Q: The target is a C40 family peptidase from Membranihabitans, possibly just one domain of it.

Its sequence is: MTTLLRYIFLFALATTLFHCSPKVKSVGHSKENSNVRQEVVATAYDQVGAPYRYGGASNKGFDCSGLVYYSFVKHNFTLPRTAHDMMNYGKKVDRQKVMPGDLAFFKNVGRKIDHVAIVYKTDKTGVWLLHSTTSKGVVLQSLDESKYWSKRLVQFNRIISDQAL

The starting minibinder is: MPENLDNMTEEDLQKRLGMIRDAMQKEVRELEAKGASEEEVMEVVMEYEFMMGETKELYDESQ

This is the structural model for those sequences.
Amino acid sequence: MTTLLRYIFLFALATTLFHCSPKVKSVGHSKENSNVRQEVVATAYDQVGAPYRYGGASNKGFDCSGLVYYSFVKHNFTLPRTAHDMMNYGKKVDRQKVMPGDLAFFKNVGRKIDHVAIVYKTDKTGVWLLHSTTSKGVVLQSLDESKYWSKRLVQFNRIISDQAL
Amino acid sequence: MPENLDNMTEEDLQKRLGMIRDAMQKEVRELEAKGASEEEVMEVVMEYEFMMGETKELYDESQ
């Protein structure tokens, strides 16, 4: 009789141990309080859904480099206004070392760099981009799941090299 | 600066670029509703982006 009561307790206790919290080590809003990279990325992420506007760098509309410019200038970084000129700023970064807040540069239509995105995060699926596109405005998009953008990628640059800046 | 037929204001530029973008976005939505691939959609986007690039060049030359 006592053995049956012990099994009932063990069974009841075992059913309460099932709790799986996903391990979240991603960047973005969860780490914004001490990291300028996270603050820049969060500023850009808040603009998701904003329309595309040529020459735009405000919440009324962004072009590709306008979103980058807006997000960095708001956190006291100086950047040139065009994607082509931004590519000469910061340091080239290997794809395997890319982190949130890095910039991705593309040759979209022309032979020169004419598109830029902010790296939002990296995960097991690859690199995720925040960018303003003519077709959809400001969106979050998987680089690795887009054959179009993957084919056009030229390089990554790091603007935010350390927190002492 | 003397006025001529090519002088385009920034407001004229934005209006023309907006019209091209709106036409593109409509066509993209129709293609996506029909299940078009990313490649099919982006081919259309590239044609419109080329037209927007040409319009920007006309504006720059008119300044």
């Amino acid at each position: 009789m006592t053995t049956l009561l012990r099994y009932i307790f063990l069974f009841a206790l075992a059913t309460t141990l099932f709790h799986c919290s996903p391990k979240v080590k991603s960047v973005g809003h969860s780490k914004e309080n001490s990291n300028v990279r996270q603050e820049v990325v969060a500023t850009a992420y808040d603009q998701v859904g904003a329309p595309y506007r040529y020459g735009g760098a405000s919440n009324k509309g962004f072009d590709c480099s306008g979103l980058v410019y807006y997000s960095f200038v708001k956190h006291n970084f100086t950047l040139p206004r065009t994607a082509h000129d931004m590519m000469n700023y910061g340091k080239k970064v290997d794809r395997q070392k890319v982190m949130p807040g890095d910039l991705a540069f593309f040759k979209n239509v022309g032979r020169k760099i004419d598109h830029v995105a902010i790296v939002y995060k990296t995960d097991k699926t690859g690199v995720w981009l925040l960018h303003s596109t003519t077709s959809k405005g400001v969106v979050l998009q998987s680089l690795d799941e887009s054959k179009y953008w993957s084919k056009r990628l030229v390089q990554f640059n790091r603007i935010i090299s350390d927190q002492a800046l | 600066m003397p006025e001529n037929l090519d002088n385009m204001t920034e407001e004229d530029l934005q209006k023309r670029l907006g019209m091209i973008r709106d036409a593109m976005q409509k066509e993209v939505r129709e293609l996506e509703a029909k299940g078009a691939s990313e490649e099919e959609v982006m081919e259309v986007v590239m044609e419109y982006e080329f037209m927007m690039g040409e319009t920007k060049e006309l504006y720059d030359e008119s300044q």

Where does the binder sit?

A: Its two helices lie across the target's loops around Tyr54 and Thr134, reaching Lys136 on a strand and Tyr148 on a helix. All structures and mutation effects here are computed predictions, not measurements.

Q: Call the best design so far the parent. Does mutating the binder's threonine 55 to isoleucine, lysine 56 to glutamate and glutamate 57 to lysine reduce its affinity?

A: No, predicted affinity increases, and this design becomes the parent. On helix 2, Glu56 rests against target Tyr54 as the lysine does, while positions 55 and 57 make no lasting contact. Binder Asp60 gains a hydrogen bond to Tyr54, and Glu49 loses contact with target Val109. The new bond may help, but no single mutation can take the credit.

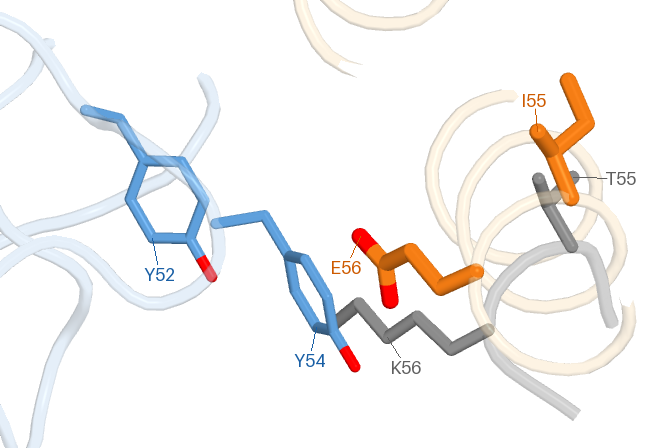
Lysine 56 to glutamate and threonine 55 to isoleucine, with old side chains gray, new ones orange, and target Tyr52 and Tyr54 blue. Only one of the repeated predictions is pictured each time, with dashes for its possible hydrogen bonds; the text goes by what most predictions agree on, which may be fewer bonds.

Q: Say what lysine 15 to serine does to the interaction.

A: It tightens the predicted interaction and is carried forward. Neither side chain at this helix 1 position steadily touches the target, so the contacts don't explain the gain.

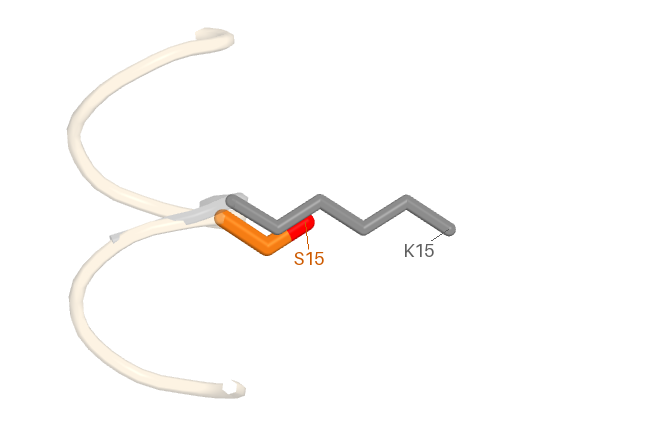
Lysine 15 to serine, with no target residue near enough to draw.

Q: What do leucine 13 to phenylalanine, leucine 17 to tyrosine and phenylalanine 50 to alanine do to the strength of the complex?

A: They are predicted to weaken it greatly, so the parent stays. Both new rings on helix 1 keep the leucines' contact with target Tyr54, and Tyr17 also reaches target Tyr52. Position 50 has no steady contact either way. However, binder Arg21 and Glu49 stop packing against target Thr134, perhaps because the bulkier rings disturb the fit.

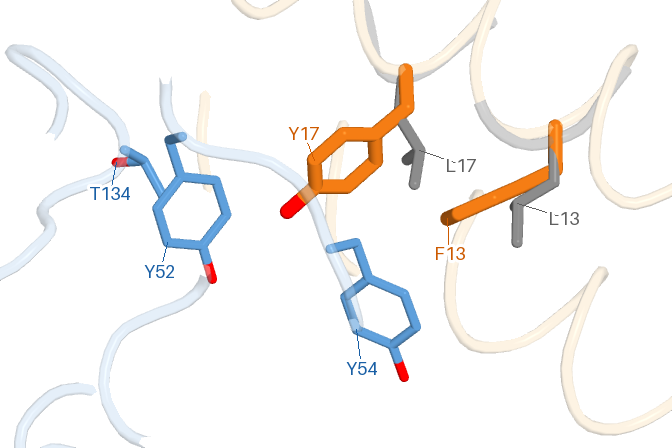
Leucine 17 to tyrosine and leucine 13 to phenylalanine, with target Tyr52, Tyr54 and Thr134.

Q: Would leucine 13 to isoleucine, valine 45 to asparagine and aspartate 60 to asparagine leave it binding any differently from the parent?

A: Yes, far more weakly in the prediction, with no reliable placement on the target. In the parent, Leu13 and Asp60 engage target Tyr54, while Val45 grazes target Thr134 and Ser135. Any of these mutations could be responsible, and none is kept.

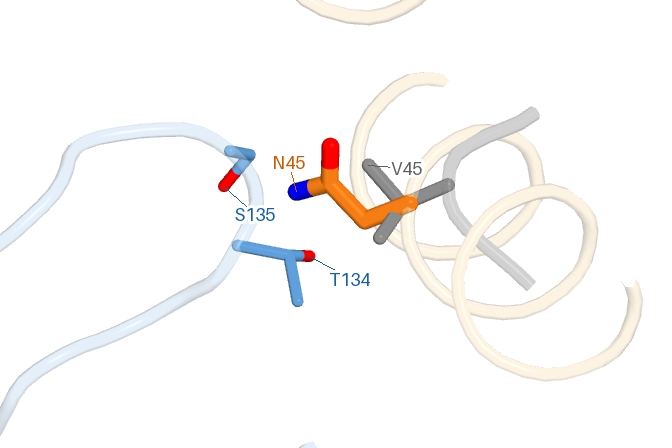
Valine 45 to asparagine, overlaid on the parent's pose beside target Thr134 and Ser135.

Q: Tighter or looser binding after glutamate 38 to aspartate, valine 45 to asparagine and phenylalanine 50 to tyrosine?

A: Much looser, as modelled, and the pose is uncertain. The parent's Glu38 hydrogen-bonds to target Ser146 and the backbone of Lys147 and Tyr148, which a shorter aspartate might not reach. Binder Val45 and Phe50 have little or no target contact, but their mutations may matter too.

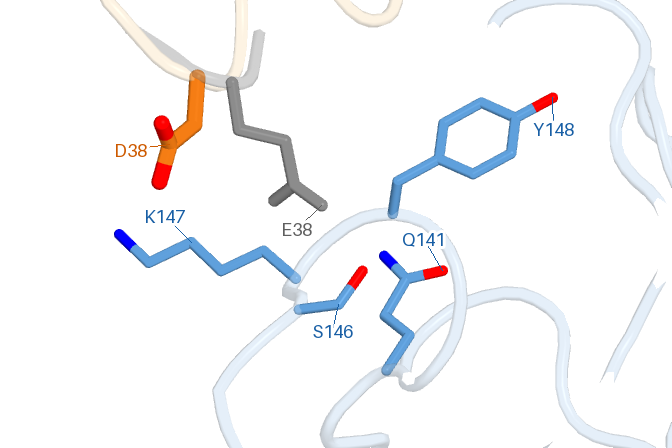
Glutamate 38 to aspartate, overlaid on the parent's pose beside target Ser146, Lys147 and Tyr148.

Q: Does mutating methionine 46 to aspartate, glutamate 49 to asparagine and phenylalanine 50 to tyrosine reduce affinity?

A: No, computed affinity rises, making this the new parent. Where Met46 simply lies against target Tyr148, Asp46 also hydrogen-bonds to it, forms a salt bridge with target Arg152, and nestles against target Gly110, bonding to its backbone. A carboxylate seems well suited to this cluster of donors and positive charge.

Further along helix 2, Asn49 keeps the hydrogen bond to target Thr134 but gives up the one to Asn108. Binder Tyr50 now meets target Arg111, and Val45 settles against target Ser135. The three mutations share the credit.

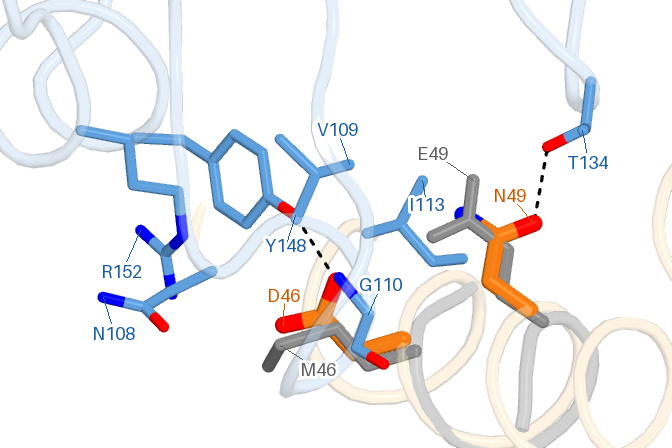
Methionine 46 to aspartate and glutamate 49 to asparagine, with target Asn108, Gly110, Thr134, Tyr148 and Arg152.

Q: Say what asparagine 49 to leucine does to the interaction.

A: It loosens the modelled interaction sharply. Leucine is similar in size and still touches target Thr134, but its side chain cannot hydrogen-bond. That suggests packing alone is not enough here, and Asn49 stays.

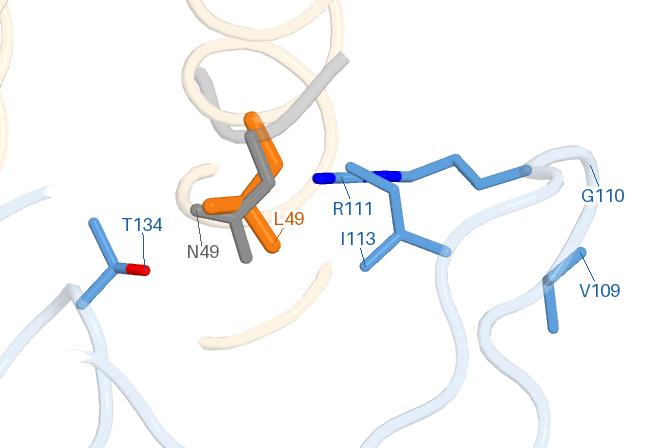
Asparagine 49 to leucine, with target Val109, Gly110, Ile113 and Thr134.

Q: What do glutamine 14 to alanine, leucine 17 to methionine and glutamate 56 to valine do to the strength of the complex?

A: They weaken it greatly, by prediction. Met17 and Val56 still touch target Tyr54, but Ala14 loses glutamine's hydrogen bond to that residue's backbone and its contact with target Arg53. Binder Arg21, Met24 and Glu38 also lose contacts with target Thr134, Ser135 and the Tyr148 backbone, respectively, so the disturbance seems to spread.

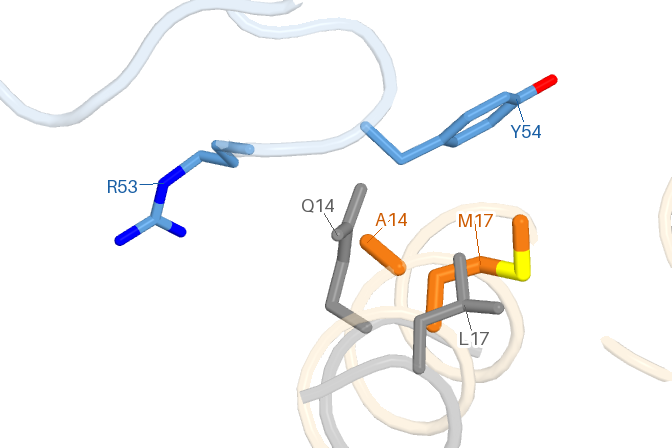
Glutamine 14 to alanine and leucine 17 to methionine, with target Arg53 and Tyr54.

Q: Would glutamate 32 to threonine, glutamate 56 to leucine and aspartate 60 to asparagine change how it binds?

A: Yes, it is expected to bind far more weakly, and no dependable pose emerges. The parent's Glu32 forms a salt bridge with target Lys136, while Glu56 and Asp60 engage target Tyr54. Removing these acids may undermine both regions at once.

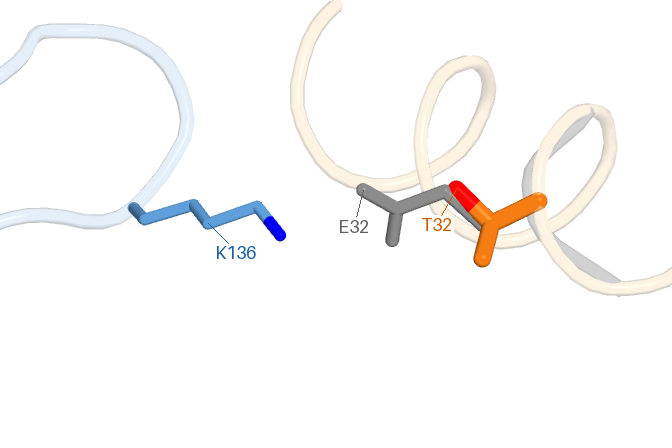
Glutamate 32 to threonine, overlaid on the parent's pose beside target Lys136.

Q: Tighter or looser after glutamine 14 to proline, leucine 17 to asparagine and glutamate 56 to asparagine?

A: Much looser in the prediction, and the binder shifts. Pro14 and Asn17 only brush target Tyr54, though Asn56 still rests on it. Binder Asp60 loses its hydrogen bond there, and Arg21 leaves target Thr134. Proline may distort helix 1, while asparagine is probably a poor substitute for leucine against a ring.

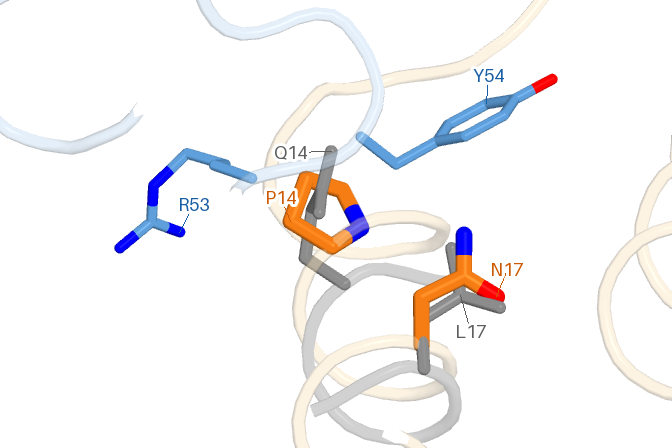
Glutamine 14 to proline and leucine 17 to asparagine, with target Arg53 and Tyr54.

Q: Does aspartate 46 to glutamate reduce affinity?

A: Yes, predicted affinity falls steeply. Glutamate keeps the interactions with target Tyr148 and Arg152 but loses the packing and backbone hydrogen bond at Gly110. Since the charge is unchanged, the extra methylene probably puts the carboxylate out of position for that loop.

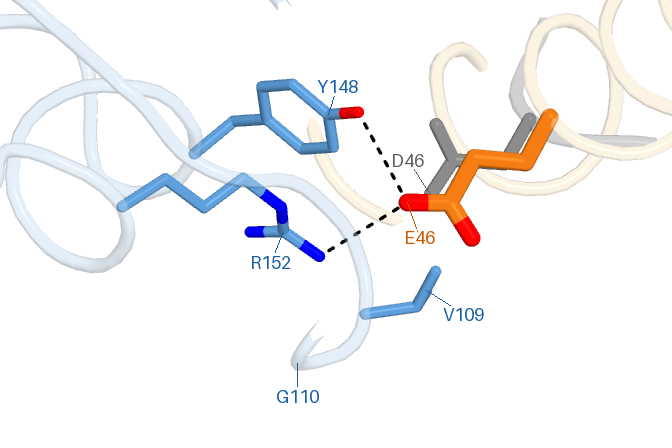
Aspartate 46 to glutamate, with target Gly110, Tyr148 and Arg152.

Q: Say what arginine 21 to lysine does to the interaction.

A: It loosens the computed interaction. From helix 1, Arg21 hydrogen-bonds to the backbone of target Tyr52 and lies against both Tyr52 and Thr134. Lysine hardly reaches either, although binder Gln25 gains a bond to the backbone of target Ser135. Arginine's longer reach and flat guanidinium group seem to matter beyond its charge.

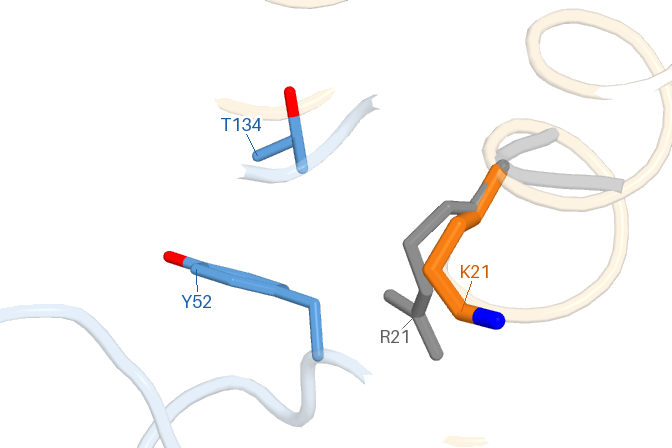
Arginine 21 to lysine, with target Tyr52 and Thr134.

Q: What does methionine 42 to serine do to the strength of the complex?

A: It severely weakens the predicted complex, leaving the binder's position unresolved. Met42, on helix 2, leans on target Tyr148, and a small polar serine presumably cannot replace that hydrophobic contact.

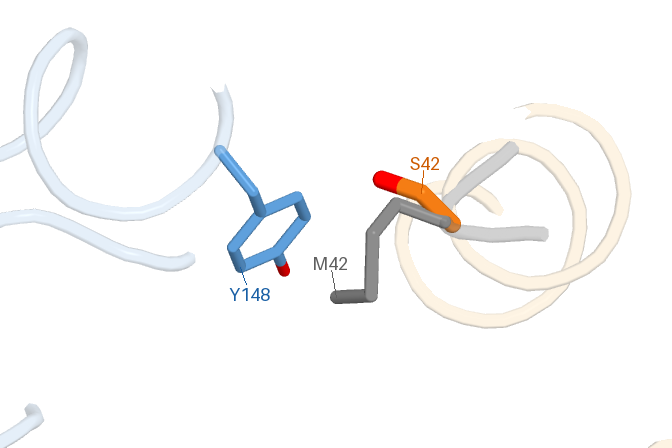
Methionine 42 to serine, with target Tyr148.

Q: Would glutamine 25 to aspartate, tyrosine 50 to histidine and aspartate 60 to leucine leave it binding any differently?

A: Yes, far more weakly as modelled, without a trustworthy pose. The parent's Gln25 bonds to the backbone of target Thr134 and touches Ser135, its Tyr50 meets target Arg111, and its Asp60 bonds to target Tyr54. Leucine cannot make that last bond, but the three effects can't be separated.

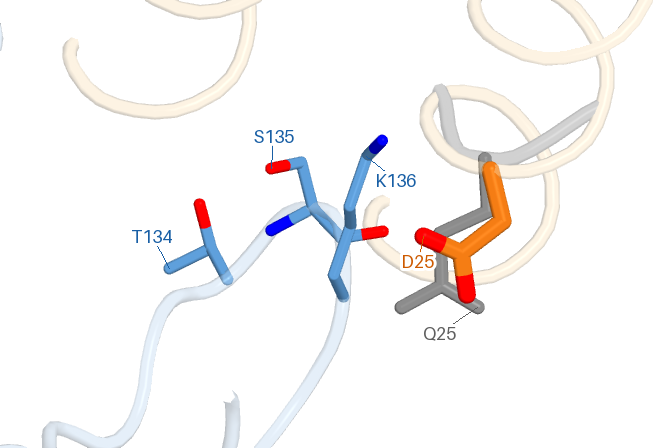
Glutamine 25 to aspartate, overlaid on the parent's pose beside target Thr134, Ser135 and Lys136.

Q: Tighter or looser after arginine 21 to glutamate, methionine 24 to glutamine and asparagine 49 to aspartate?

A: Much looser is the prediction, with no clear docking position. All three parent residues touch target Thr134. Placing two acids around it and making position 24 more polar may spoil that shared surface.

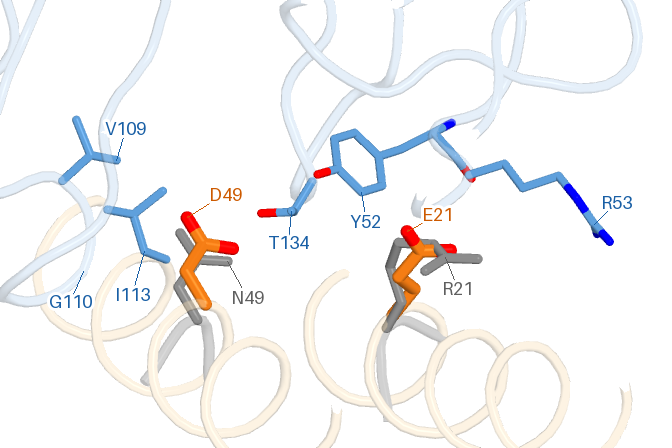
Arginine 21 to glutamate and asparagine 49 to aspartate, overlaid on the parent's pose beside target Tyr52, Gly110 and Thr134.

Q: Does mutating leucine 13 to serine, glutamine 14 to glutamate and aspartate 46 to histidine reduce affinity?

A: Yes, expected affinity drops a long way. Ser13 loses contact with target Tyr54, and Glu14 trades the bond to that residue's backbone for a salt bridge with target Arg53. His46 holds on to target Tyr148 but loses Gly110 and Arg152. The new salt bridge apparently cannot cover those losses.

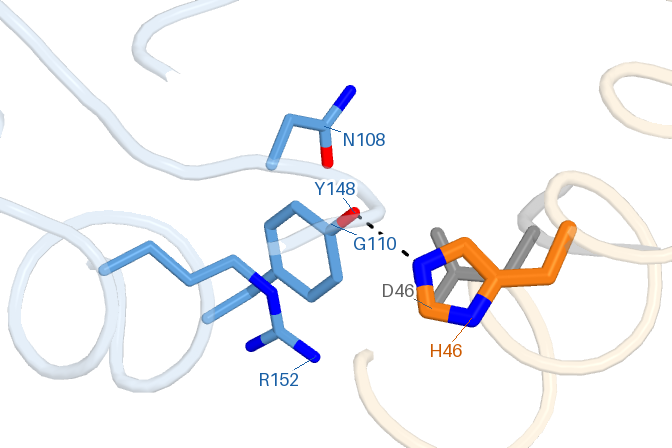
Aspartate 46 to histidine, with target Gly110, Tyr148 and Arg152.

Q: Say what arginine 21 to asparagine does to the interaction.

A: It greatly loosens the predicted interaction, and the binder cannot be placed reliably. Asparagine is probably too short to span target Tyr52 and Thr134 as arginine does. That fits the milder loss with lysine, which retains the charge and more of the length.

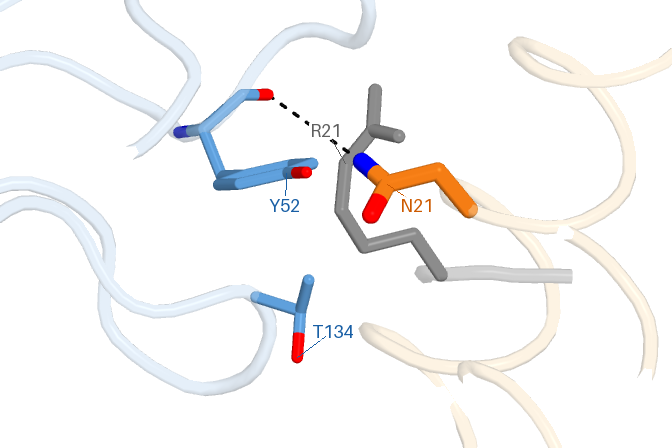
Arginine 21 to asparagine, with target Tyr52 and Thr134.

Q: What do glutamine 14 to asparagine, glutamate 56 to arginine and aspartate 60 to glycine do to the strength of the complex?

A: They are computed to weaken it greatly, leaving the pose in doubt. All three parent residues engage target Tyr54. A shorter amide, a reversed charge and a missing side chain could each disrupt that arrangement.

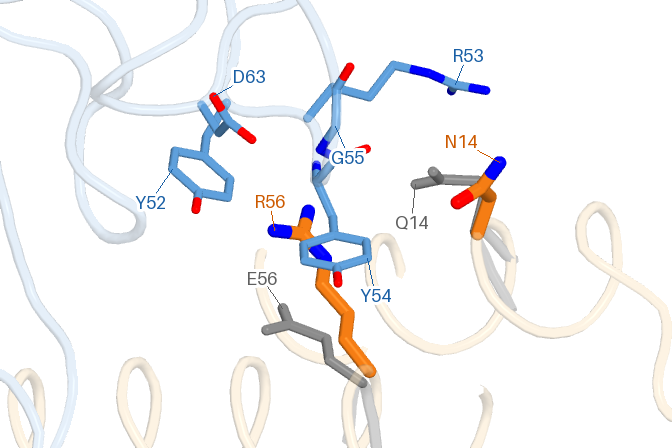
Glutamine 14 to asparagine and glutamate 56 to arginine, overlaid on the parent's pose beside target Arg53, Tyr54 and Asp63.

Q: Which design comes out best overall?

A: The one combining lysine 15 to serine, methionine 46 to aspartate, glutamate 49 to asparagine, phenylalanine 50 to tyrosine, threonine 55 to isoleucine, lysine 56 to glutamate and glutamate 57 to lysine. Its predicted binding is far better than the starting design's, and its interface is modelled with confidence.

Its sequence is: MPENLDNMTEEDLQSRLGMIRDAMQKEVRELEAKGASEEEVMEVVDEYNYMMGEIEKLYDESQ

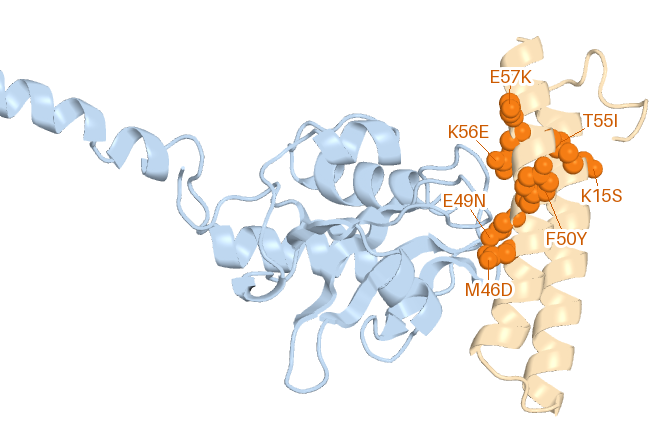
The whole final complex, with the target pale blue, the binder pale orange and side chains that differ from the start as orange spheres.

Q: So what does this target want from a binder?

A: The clearest evidence comes from single mutations. The predictions favor a short acid at binder position 46, fitting among target Gly110, Tyr148 and Arg152, with hydrophobic Met42 against Tyr148. They also favor a hydrogen-bonding asparagine at 49 for target Thr134, and arginine at 21 spanning target Tyr52 and Thr134. Serine is preferred to lysine at 15, for no visible reason.

The other preferences are less certain because they rest on combined mutations. Binder Leu13, Leu17 and Glu56 pack around target Tyr54, while Gln14 and Asp60 supply hydrogen bonds to it. Binder Met24, Gln25 and Val45 cover the target's Thr134 and Ser135 loop, and Tyr50 offers a ring to target Arg111. Glutamates at binder positions 32 and 38 meet target Lys136 and the stretch from Ser146 to Tyr148, respectively.

The predictions disfavor shortening binder Arg21 or Met42, putting leucine at 49 and, more tentatively, crowding 13 and 17 with rings. Even swaps that preserve charge are costly at 21 and 46, so side chains here seem to need the length and shape to meet the target's backbone.